The target was a tail assembly chaperone from Alphaproteobacteria, possibly a single domain of it: MTKEQVTQVATDEFDLTELDAADEDVMVVKRNDGTETGWKWTFAGPGHPKTIEQSNRLARERLRREKEQEQAQVNGKKWKAPDETPNEVLERNVRLVVERLLGWSPIKMNGQDHPFSPENAKALLTDRRKGTLLIQSLEFLGDDAAFTQRSENS

The starting binder was a nanobody, numbered here sequentially rather than by an antibody scheme: QVQLVESGGGSVQAGGSLRLSCAASGRTYILYYMAWFRQAPGKERENVAVIEWSGGSTYYAESVKGRFTISRDNAKNTVYLQMNSLKPEDTAVYYCAATISLVPPGVGEYYYFYWGQGTQVTVSS

The predicted pose of the binder on its target:
């Protein structure tokens, strides 16, 4: 080993860990008017096992849907769009968020501590009176998924 | 944080064609599916066509299959609806819609989070 190899790595200012995907991403919860609340939600980042598991499940669901469309065409049948109720759609959207939600900073509800749990998160995200929580969470997570989708397709 | 603006509506005689455009602006890279809906007077809004933003997969309502084509130009953040062989029953306000959810959409409006203002299409006998 020579001193020159160590020097060359330092002079290039490239560190291999720059290729690492983020393990966690933090969202600051916003009010309806867009102002920040100081409440922070920690999500699984692009490289996190939970994010990878979700992506794999969604890819399998997409392929199954494509196969169903192809089979209906072969059988001379018309393909039908999914027939889901509004609550079923809400539950699927909430699942997308909860699957990647790792925790949240301390918060109170009705004057009492409201600790993070998947059950508490599901209850808040399902509450239509707090609809902005689901929407902003999906928007936040979309930045990571959109980047991954563009890389796969380009 | 995403805005959708429709254009290209107008009047046309039965059998004619129109092309609608929906320009998306803002954080458009978070959009997963785009759709066209339409609403005739006194009727509920109904799905017309859906396109997957990244993969290009498409859906069509039975009433427009073979006559309408949905397409996208991701460089322009624009979705199109080519409407051929128009019929008087195609008369409606046409809306562009988008979702930020990875849940594949069906025909319901409740899948979509962003909506345009609508553009009128009128088909005369």
């Amino acid at each position: 080993m020579t001193k020159e190899q160590v020097t060359q790595v330092a002079t290039d200012e490239f560190d291999l860990t720059e290729l690492d995907a983020a393990d966690e991403d933090v969202m600051v919860v916003k009010r309806n008017d867009g102002t920040e609340t100081g409440w922070k939600w920690t999500f699984a980042g692009p490289g996190h096992p939970k994010t990878i598991e979700q992506s794999n499940r969604l890819a399998r669901e997409r392929l199954r849907r494509e196969k169903e469309q192809e089979q209906a065409q072969v059988n001379g049948k018309k393909w039908k769009a999914p027939d889901e109720t509004p609550n079923e759609v809400l539950e699927r959207n909430v699942r997308l968020v909860v699957e990647r939600l790792l925790g949240w900073s301390p918060i109170k509800m009705n004057g009492q501590d409201h600790p993070f749990s998947p059950e508490n998160a599901k209850a808040l995200l399902t509450d239509r009176r707090k609809g902005t929580l689901l929407i902003q969470s999906l928007e936040f997570l979309g930045d990571d998924a959109a980047f991954t989708q563009r890389s796969e397709n380009s | 944080q995403v805005q959708l603006v429709e254009s290209g509506g107008g009047s046309v005689q039965a059998g004619g064609s129109l092309r609608l455009s929906c320009a998306a602006s803002g954080r458009t890279y978070i959009l997963y599916y785009m759709a066209w809906f339409r609403q005739a007077p006194g009727k509920e809004r109904e799905n017309v066509a859906v396109i997957e933003w990244s993969g290009g997969s498409t859906y069509y309502a039975e009433s427009v299959k073979g006559r309408f084509t949905i397409s996208r130009d991701n460089a322009k953040n624009t979705v199109y609806l080519q409407m051929n062989s128009l019929k008087p029953e195609d008369t409606a306000v046409y809306y562009c819609a988008a979702t930020i959810s990875l849940v594949p959409p069906g025909v319901g409006e409740y899948y979509y989070f962003y909506w345009g203002q609508g553009t009128q299409v009128t088909v005369s006998s």

The site comprised helical surfaces and a loop running from target Lys78 to Thr85. The binder's CDR3 reached the loop and several hydrophobic helical residues, CDR1 lay near acidic target Glu139 and Asp143, and CDR2 met target Arg62 and Trp79. All structures and binding outcomes were computed, not measured.

Relative to the starting design, the first lead, Ile100→Arg was predicted to bind far worse. This CDR3 isoleucine had rested against target Leu138 and Glu139, and the variant could not be placed reliably. Despite the nearby acid, the position appeared to need a compact hydrophobic side chain.

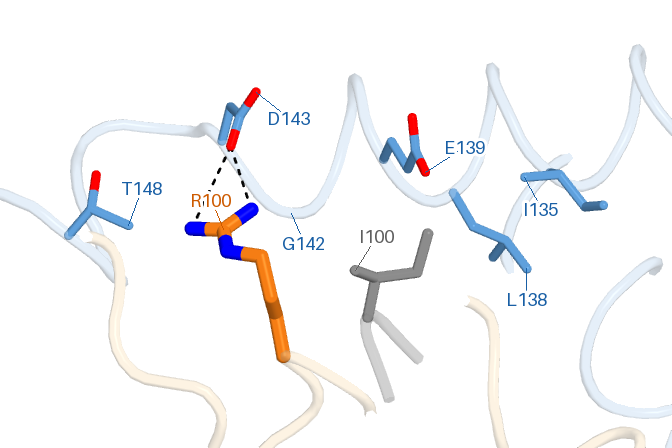
Ile100→Arg near target Leu138 and Glu139, with the old side chain gray, the new one orange and target residues blue. Only one of the repeated predictions is pictured each time, with dashes for its possible hydrogen bonds; the description keeps to bonds found in a majority of the models.

Per the model, binding after Tyr110→His/Tyr111→Phe moved sharply downward. In CDR3, Tyr110 had hydrogen-bonded to the backbone of target Glu84 and covered Thr85, Pro86 and Val89, while Tyr111 also hydrogen-bonded to Glu84. No dependable pose remained. Losing both hydroxyls was a plausible cause, although the substitutions could not be separated.

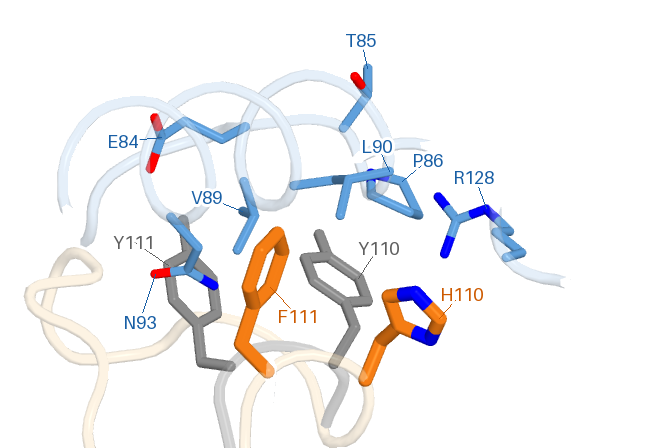
Tyr110→His/Tyr111→Phe laid onto the earlier pose, near target Glu84, Pro86 and Val89.

The Tyr59→Arg mutant was expected to bind more avidly and became the current lead. This CDR2 position traded contact with target Trp79 for Ala81. Elsewhere, the backbones of binder Thr28 and Tyr29 gained hydrogen bonds to target Arg150, which Trp53 also met. Arg59 formed no salt bridge, so the benefit may have been indirect.

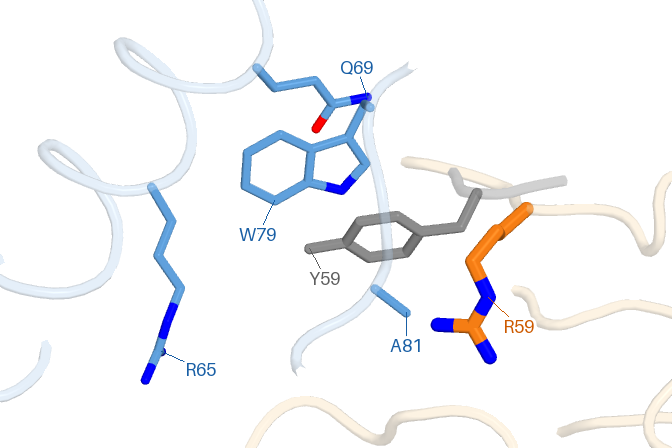
Tyr59→Arg beside target Trp79 and Ala81.

The takeaway for Leu31→Asp/Tyr110→Arg was a severe deterioration in predicted binding. The backbone of CDR1 Leu31 had hydrogen-bonded to target Arg150, and Tyr110 had lain along target Glu84 to Pro86. The variant's placement was uncertain. Each new charge complemented a nearby target residue, but that apparently could not compensate for the side chains removed.

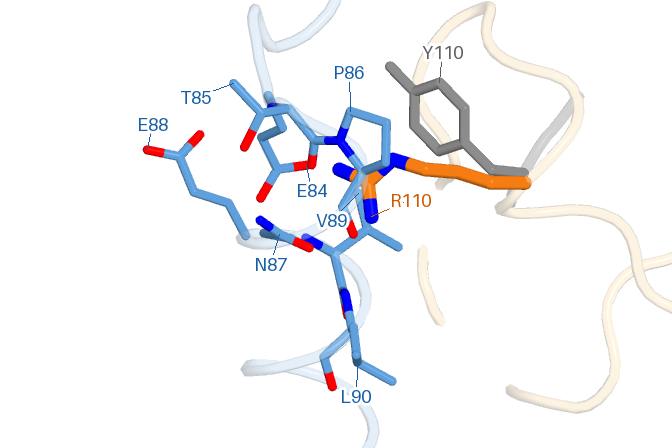
Tyr110→Arg laid onto the earlier pose, near target Glu84, Thr85, Pro86 and Val89.

Against the current lead, Val107→Pro was expected to bind about the same and was not retained. This CDR3 valine had no consistent target contact, and proline only grazed target Ala81 and Pro82. Binder Thr28 and Trp53 lost their contacts with target Arg150, suggesting that these were dispensable.

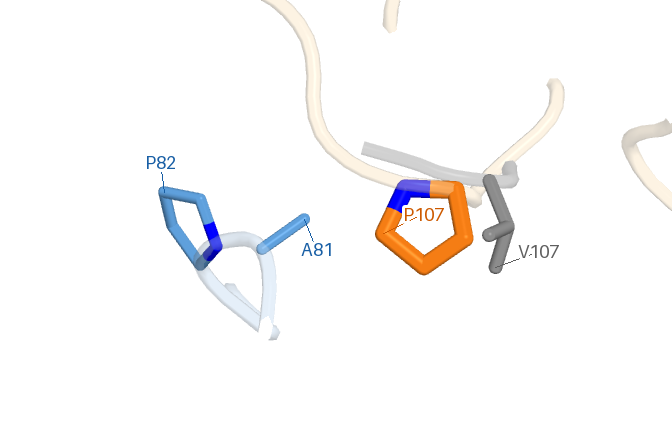
Val107→Pro beside target Ala81 and Pro82.

Modelled binding after Thr99→Ser/Val107→Pro moved upward, and both substitutions were carried forward. Pro107 again brushed target Ala81 and Pro82, while binder Thr28, Tyr29 and Trp53 all released target Arg150. Since proline alone had been neutral, the gain pointed to Ser99, by itself or with Pro107. Neither residue at position 99 steadily touched the target, so contacts did not explain the result; an effect on CDR3 shape was possible.

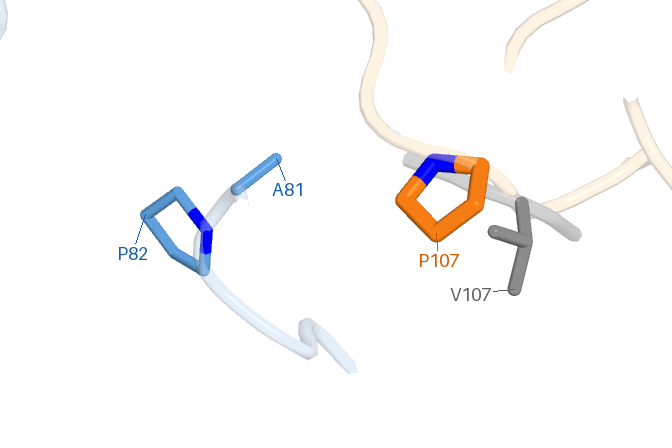
Val107→Pro, from the double variant, beside target Ala81 and Pro82.

The Tyr29→Lys mutant was predicted to bind much as the current lead did and was set aside. The CDR1 ring had leaned on target Ala146, whereas lysine only skimmed Gly142, and binder Ile100 lost contact with target Glu139. The ring therefore seemed to contribute little, and the lysine found no acidic partner.

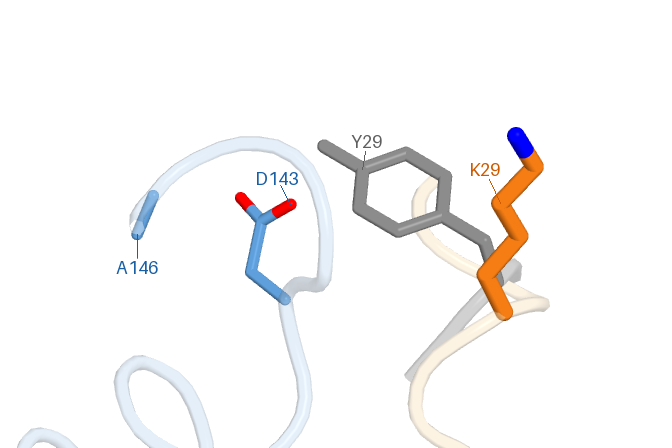
Tyr29→Lys near target Asp143 and Ala146.

For Tyr110→Ile/Tyr111→Lys, computed binding deteriorated greatly. Both tyrosines had hydrogen-bonded to target Glu84 and contacted Val89, and without them the model found no trustworthy arrangement. Isoleucine offered hydrophobicity and lysine a complementary charge, but neither reproduced a flat ring with a polar tip.

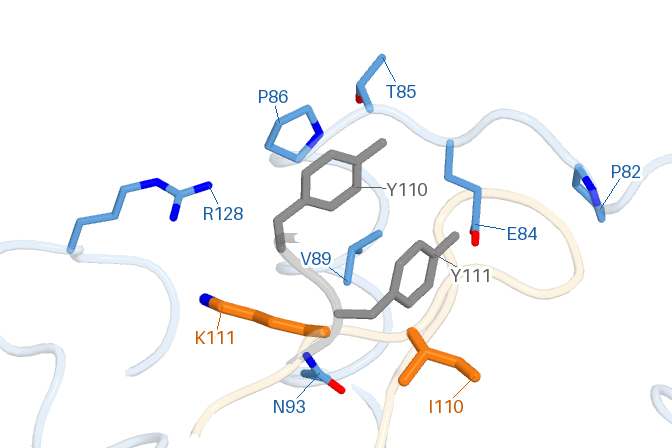
Tyr110→Ile/Tyr111→Lys laid onto the earlier pose, near target Glu84, Pro86 and Val89.

Compared with the current lead, Ser57→Thr/Leu102→Phe was predicted to bind worse. CDR2 position 57 lost a marginal contact with target Arg62, while Phe102 in CDR3 met target Leu58 just as leucine had. The larger ring gained no new partner and may have fitted less well, but either substitution could have been responsible.

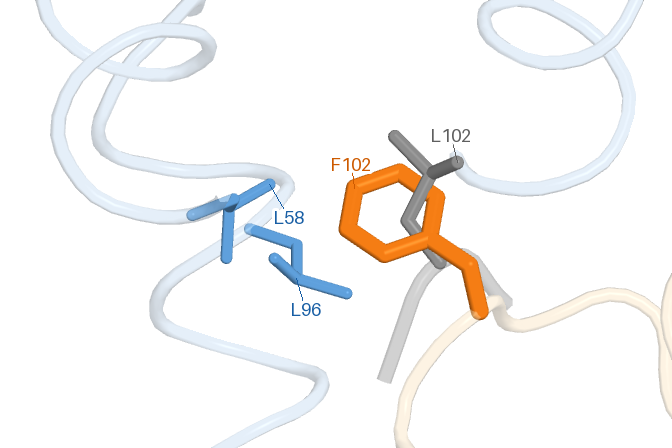
Leu102→Phe near target Leu58 and Leu96.

In the model, Tyr29→Pro/Gly106→Leu moved binding neither up nor down, and the lead was unchanged. Position 29 shifted from target Ala146 to Glu139, and CDR3 Leu106 made fuller contact with target Ala81. However, binder Arg27 lost its salt bridge to target Glu139, and Ile30 left Glu139 and Gly142. Gains and losses may have cancelled.

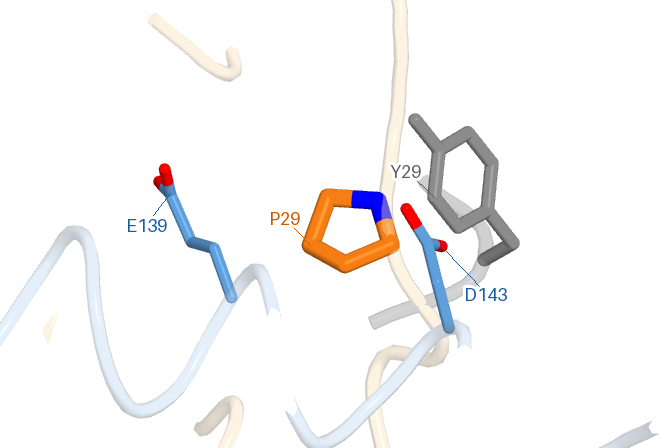
Tyr29→Pro near target Glu139 and Asp143, with the old binder laid onto the new pose.

The Tyr114→Ser mutant was expected to bind far less avidly than the current lead. This CDR3 tyrosine had hydrogen-bonded to target Glu139, whereas serine made no lasting contact. Serine kept a hydroxyl but presumably lacked the reach to deliver it.

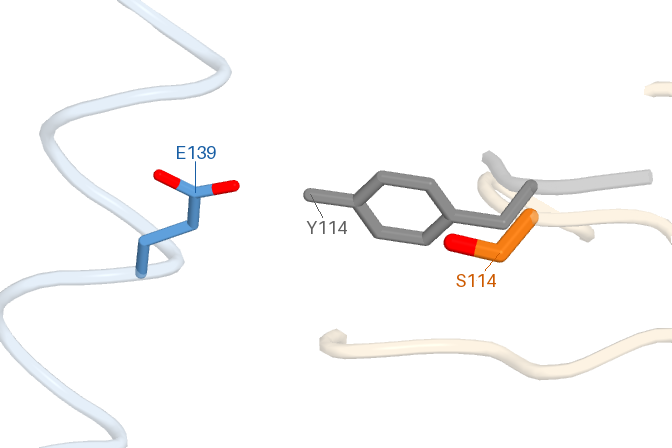
Tyr114→Ser beside target Glu139.

The result for Tyr32→Asp/Trp53→Arg was a steep fall in predicted binding. CDR1 Tyr32 had lightly touched target Gly142 and Ala145, CDR2 Trp53 had no stable contact, and neither replacement engaged the target. Binder Arg59 gained contact with target Trp79, but Ser101 lost its hydrogen bond to target Asn93. The aromatic residues may have supported the binding loops from within.

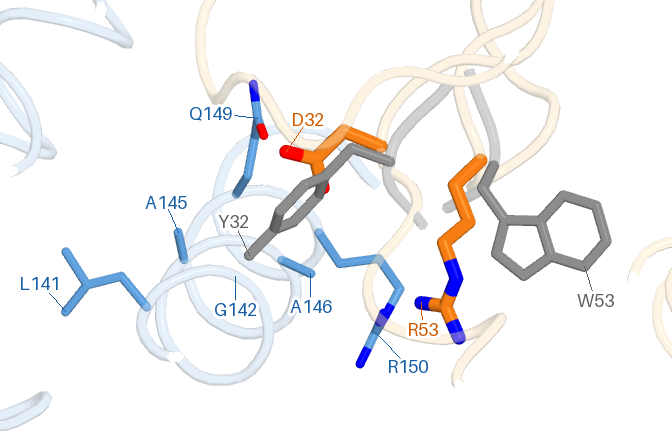
Tyr32→Asp/Trp53→Arg near target Gly142, Ala145 and Arg150.

Relative to the current lead, Tyr29→Ser/Pro104→Phe was predicted to bind better, and it became the new lead. Ser29 made only glancing contacts with target Asp143, Ala146 and Arg150. In CDR3, Pro104 had merely grazed target Arg65 and Arg92, whereas phenylalanine settled against Arg65, Trp79 and Pro82. Such neighbours suit an aromatic ring, making Phe104 the likelier contributor, although it was not introduced alone.

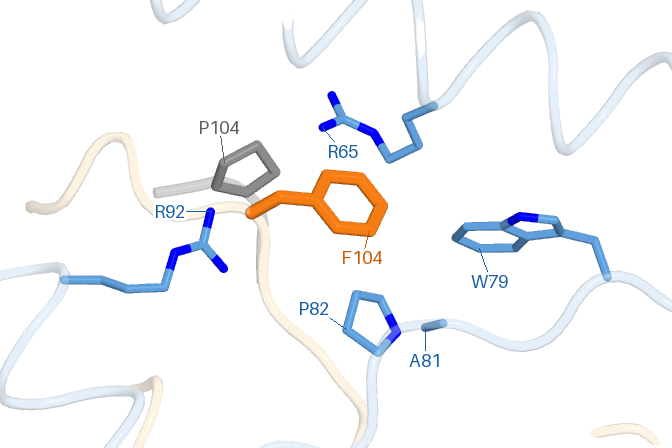
Pro104→Phe among target Arg65, Trp79 and Pro82.

Per the model, binding after Phe104→Leu moved downward. Leucine kept the contact with target Arg65 but lost Trp79 and Pro82. This single substitution suggested that the position rewarded the breadth of an aromatic ring beyond hydrophobicity alone.

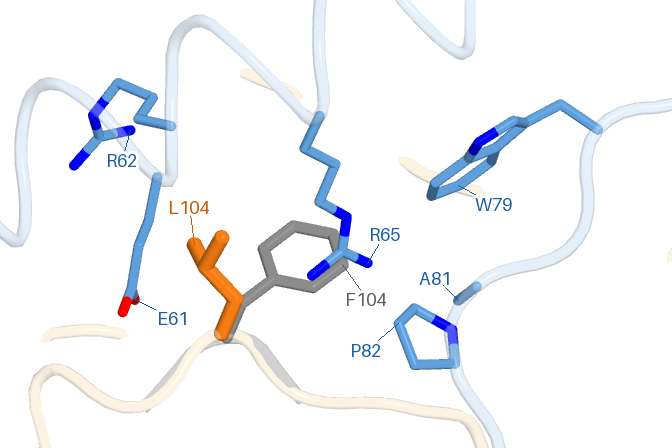
Phe104→Leu near target Arg65, Trp79 and Pro82.

The Leu102→Ser/Phe113→Leu mutant was predicted to bind much less avidly than the current lead. Leu102 had contacted target Leu58, and Phe113, also in CDR3, had covered target Ile135 and Leu138. The variant had no well-defined binding mode. Shrinking both side chains probably removed too much nonpolar contact, though their shares were unresolved.

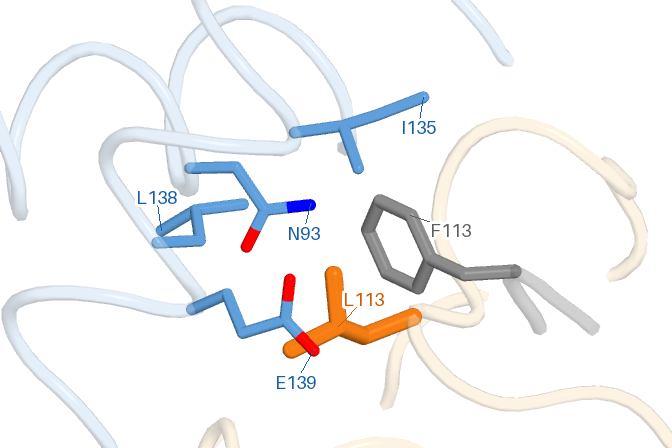
Phe113→Leu near target Ile135 and Leu138.

With Ser101→Leu/Tyr110→Val, computed binding deteriorated markedly. CDR3 Ser101 had hydrogen-bonded to target Asn93, and Tyr110 to the backbone of target Glu84. Neither aliphatic side chain could form such a bond, and the complex could not be modelled with confidence. Every variant lacking Tyr110 had behaved this way, although each carried a second substitution.

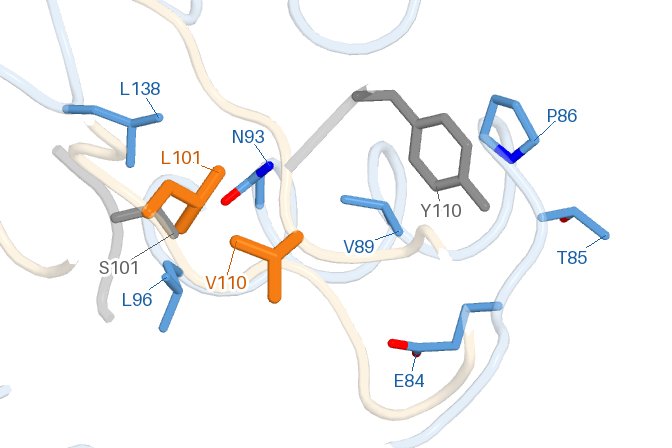
Ser101→Leu/Tyr110→Val laid onto the earlier pose, near target Asn93, Glu84 and Val89.

Against the current lead, Tyr32→Asp/Ser101→Phe was expected to bind far worse. Asp32 exchanged faint contacts with target Gly142, Ala145 and Gln149 for a salt bridge to Arg62. Phe101 gave up the hydrogen bond to target Asn93 and met Leu96, Leu138, Leu141 and Gly142. Binder Tyr114 pressed on target Glu139, while Arg59 left target Ala81 and Val103 left target Asn93. The new contacts apparently did not repay the loss of Tyr32, the Ser101 bond, or both.

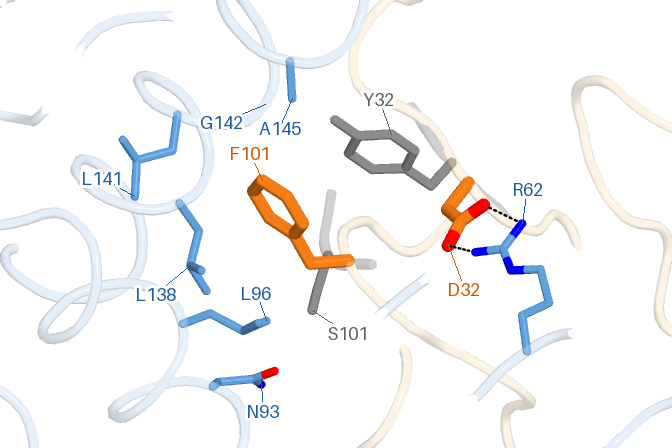
Tyr32→Asp/Ser101→Phe near target Arg62, Asn93, Leu96 and Leu138.

The best design carried Tyr29→Ser/Tyr59→Arg/Thr99→Ser/Pro104→Phe/Val107→Pro and was predicted to bind far better than the start, with a confidently modelled interface: QVQLVESGGGSVQAGGSLRLSCAASGRTSILYYMAWFRQAPGKERENVAVIEWSGGSTRYAESVKGRFTISRDNAKNTVYLQMNSLKPEDTAVYYCAASISLVFPGPGEYYYFYWGQGTQVTVSS

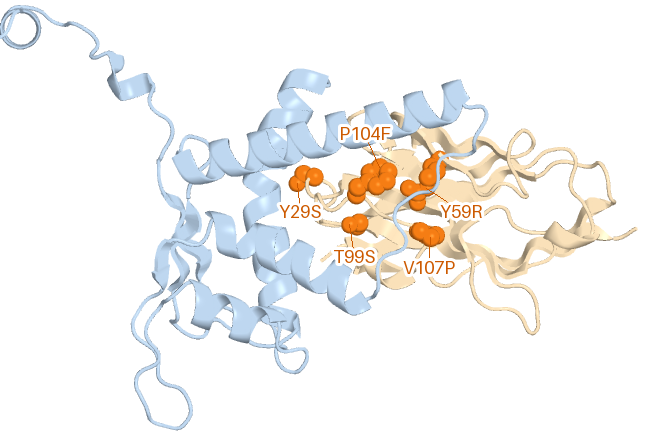
The final complex, with the target pale blue, the binder pale orange and side chains that differ from the start as orange spheres.

Overall, the predictions favored an interface carried by CDR3. Single substitutions supported Ile100 against target Leu138 and Glu139, an aromatic residue at 104 against target Arg65, Trp79 and Pro82, and Tyr114 reaching target Glu139. Paired substitutions suggested keeping Tyr110 and Tyr111 at target Glu84 and Val89, a small polar residue at 101 for target Asn93, Leu102 at target Leu58, and Phe113 over target Ile135 and Leu138.

At the periphery, the predictions preferred Arg59 and the Ser99/Pro107 pair, and tolerated varied residues at 29. Binder Arg27, Glu52 and Glu62 formed salt bridges with target Glu139 and Asp143, Arg62, and Lys78, respectively, but were never varied. The changes to avoid were shortening the contacting aromatic residues, introducing charge in place of Ile100 or the aromatic residues at 32, 53, 110 and 111, and trading the hydrogen bond to target Asn93 for hydrophobic bulk.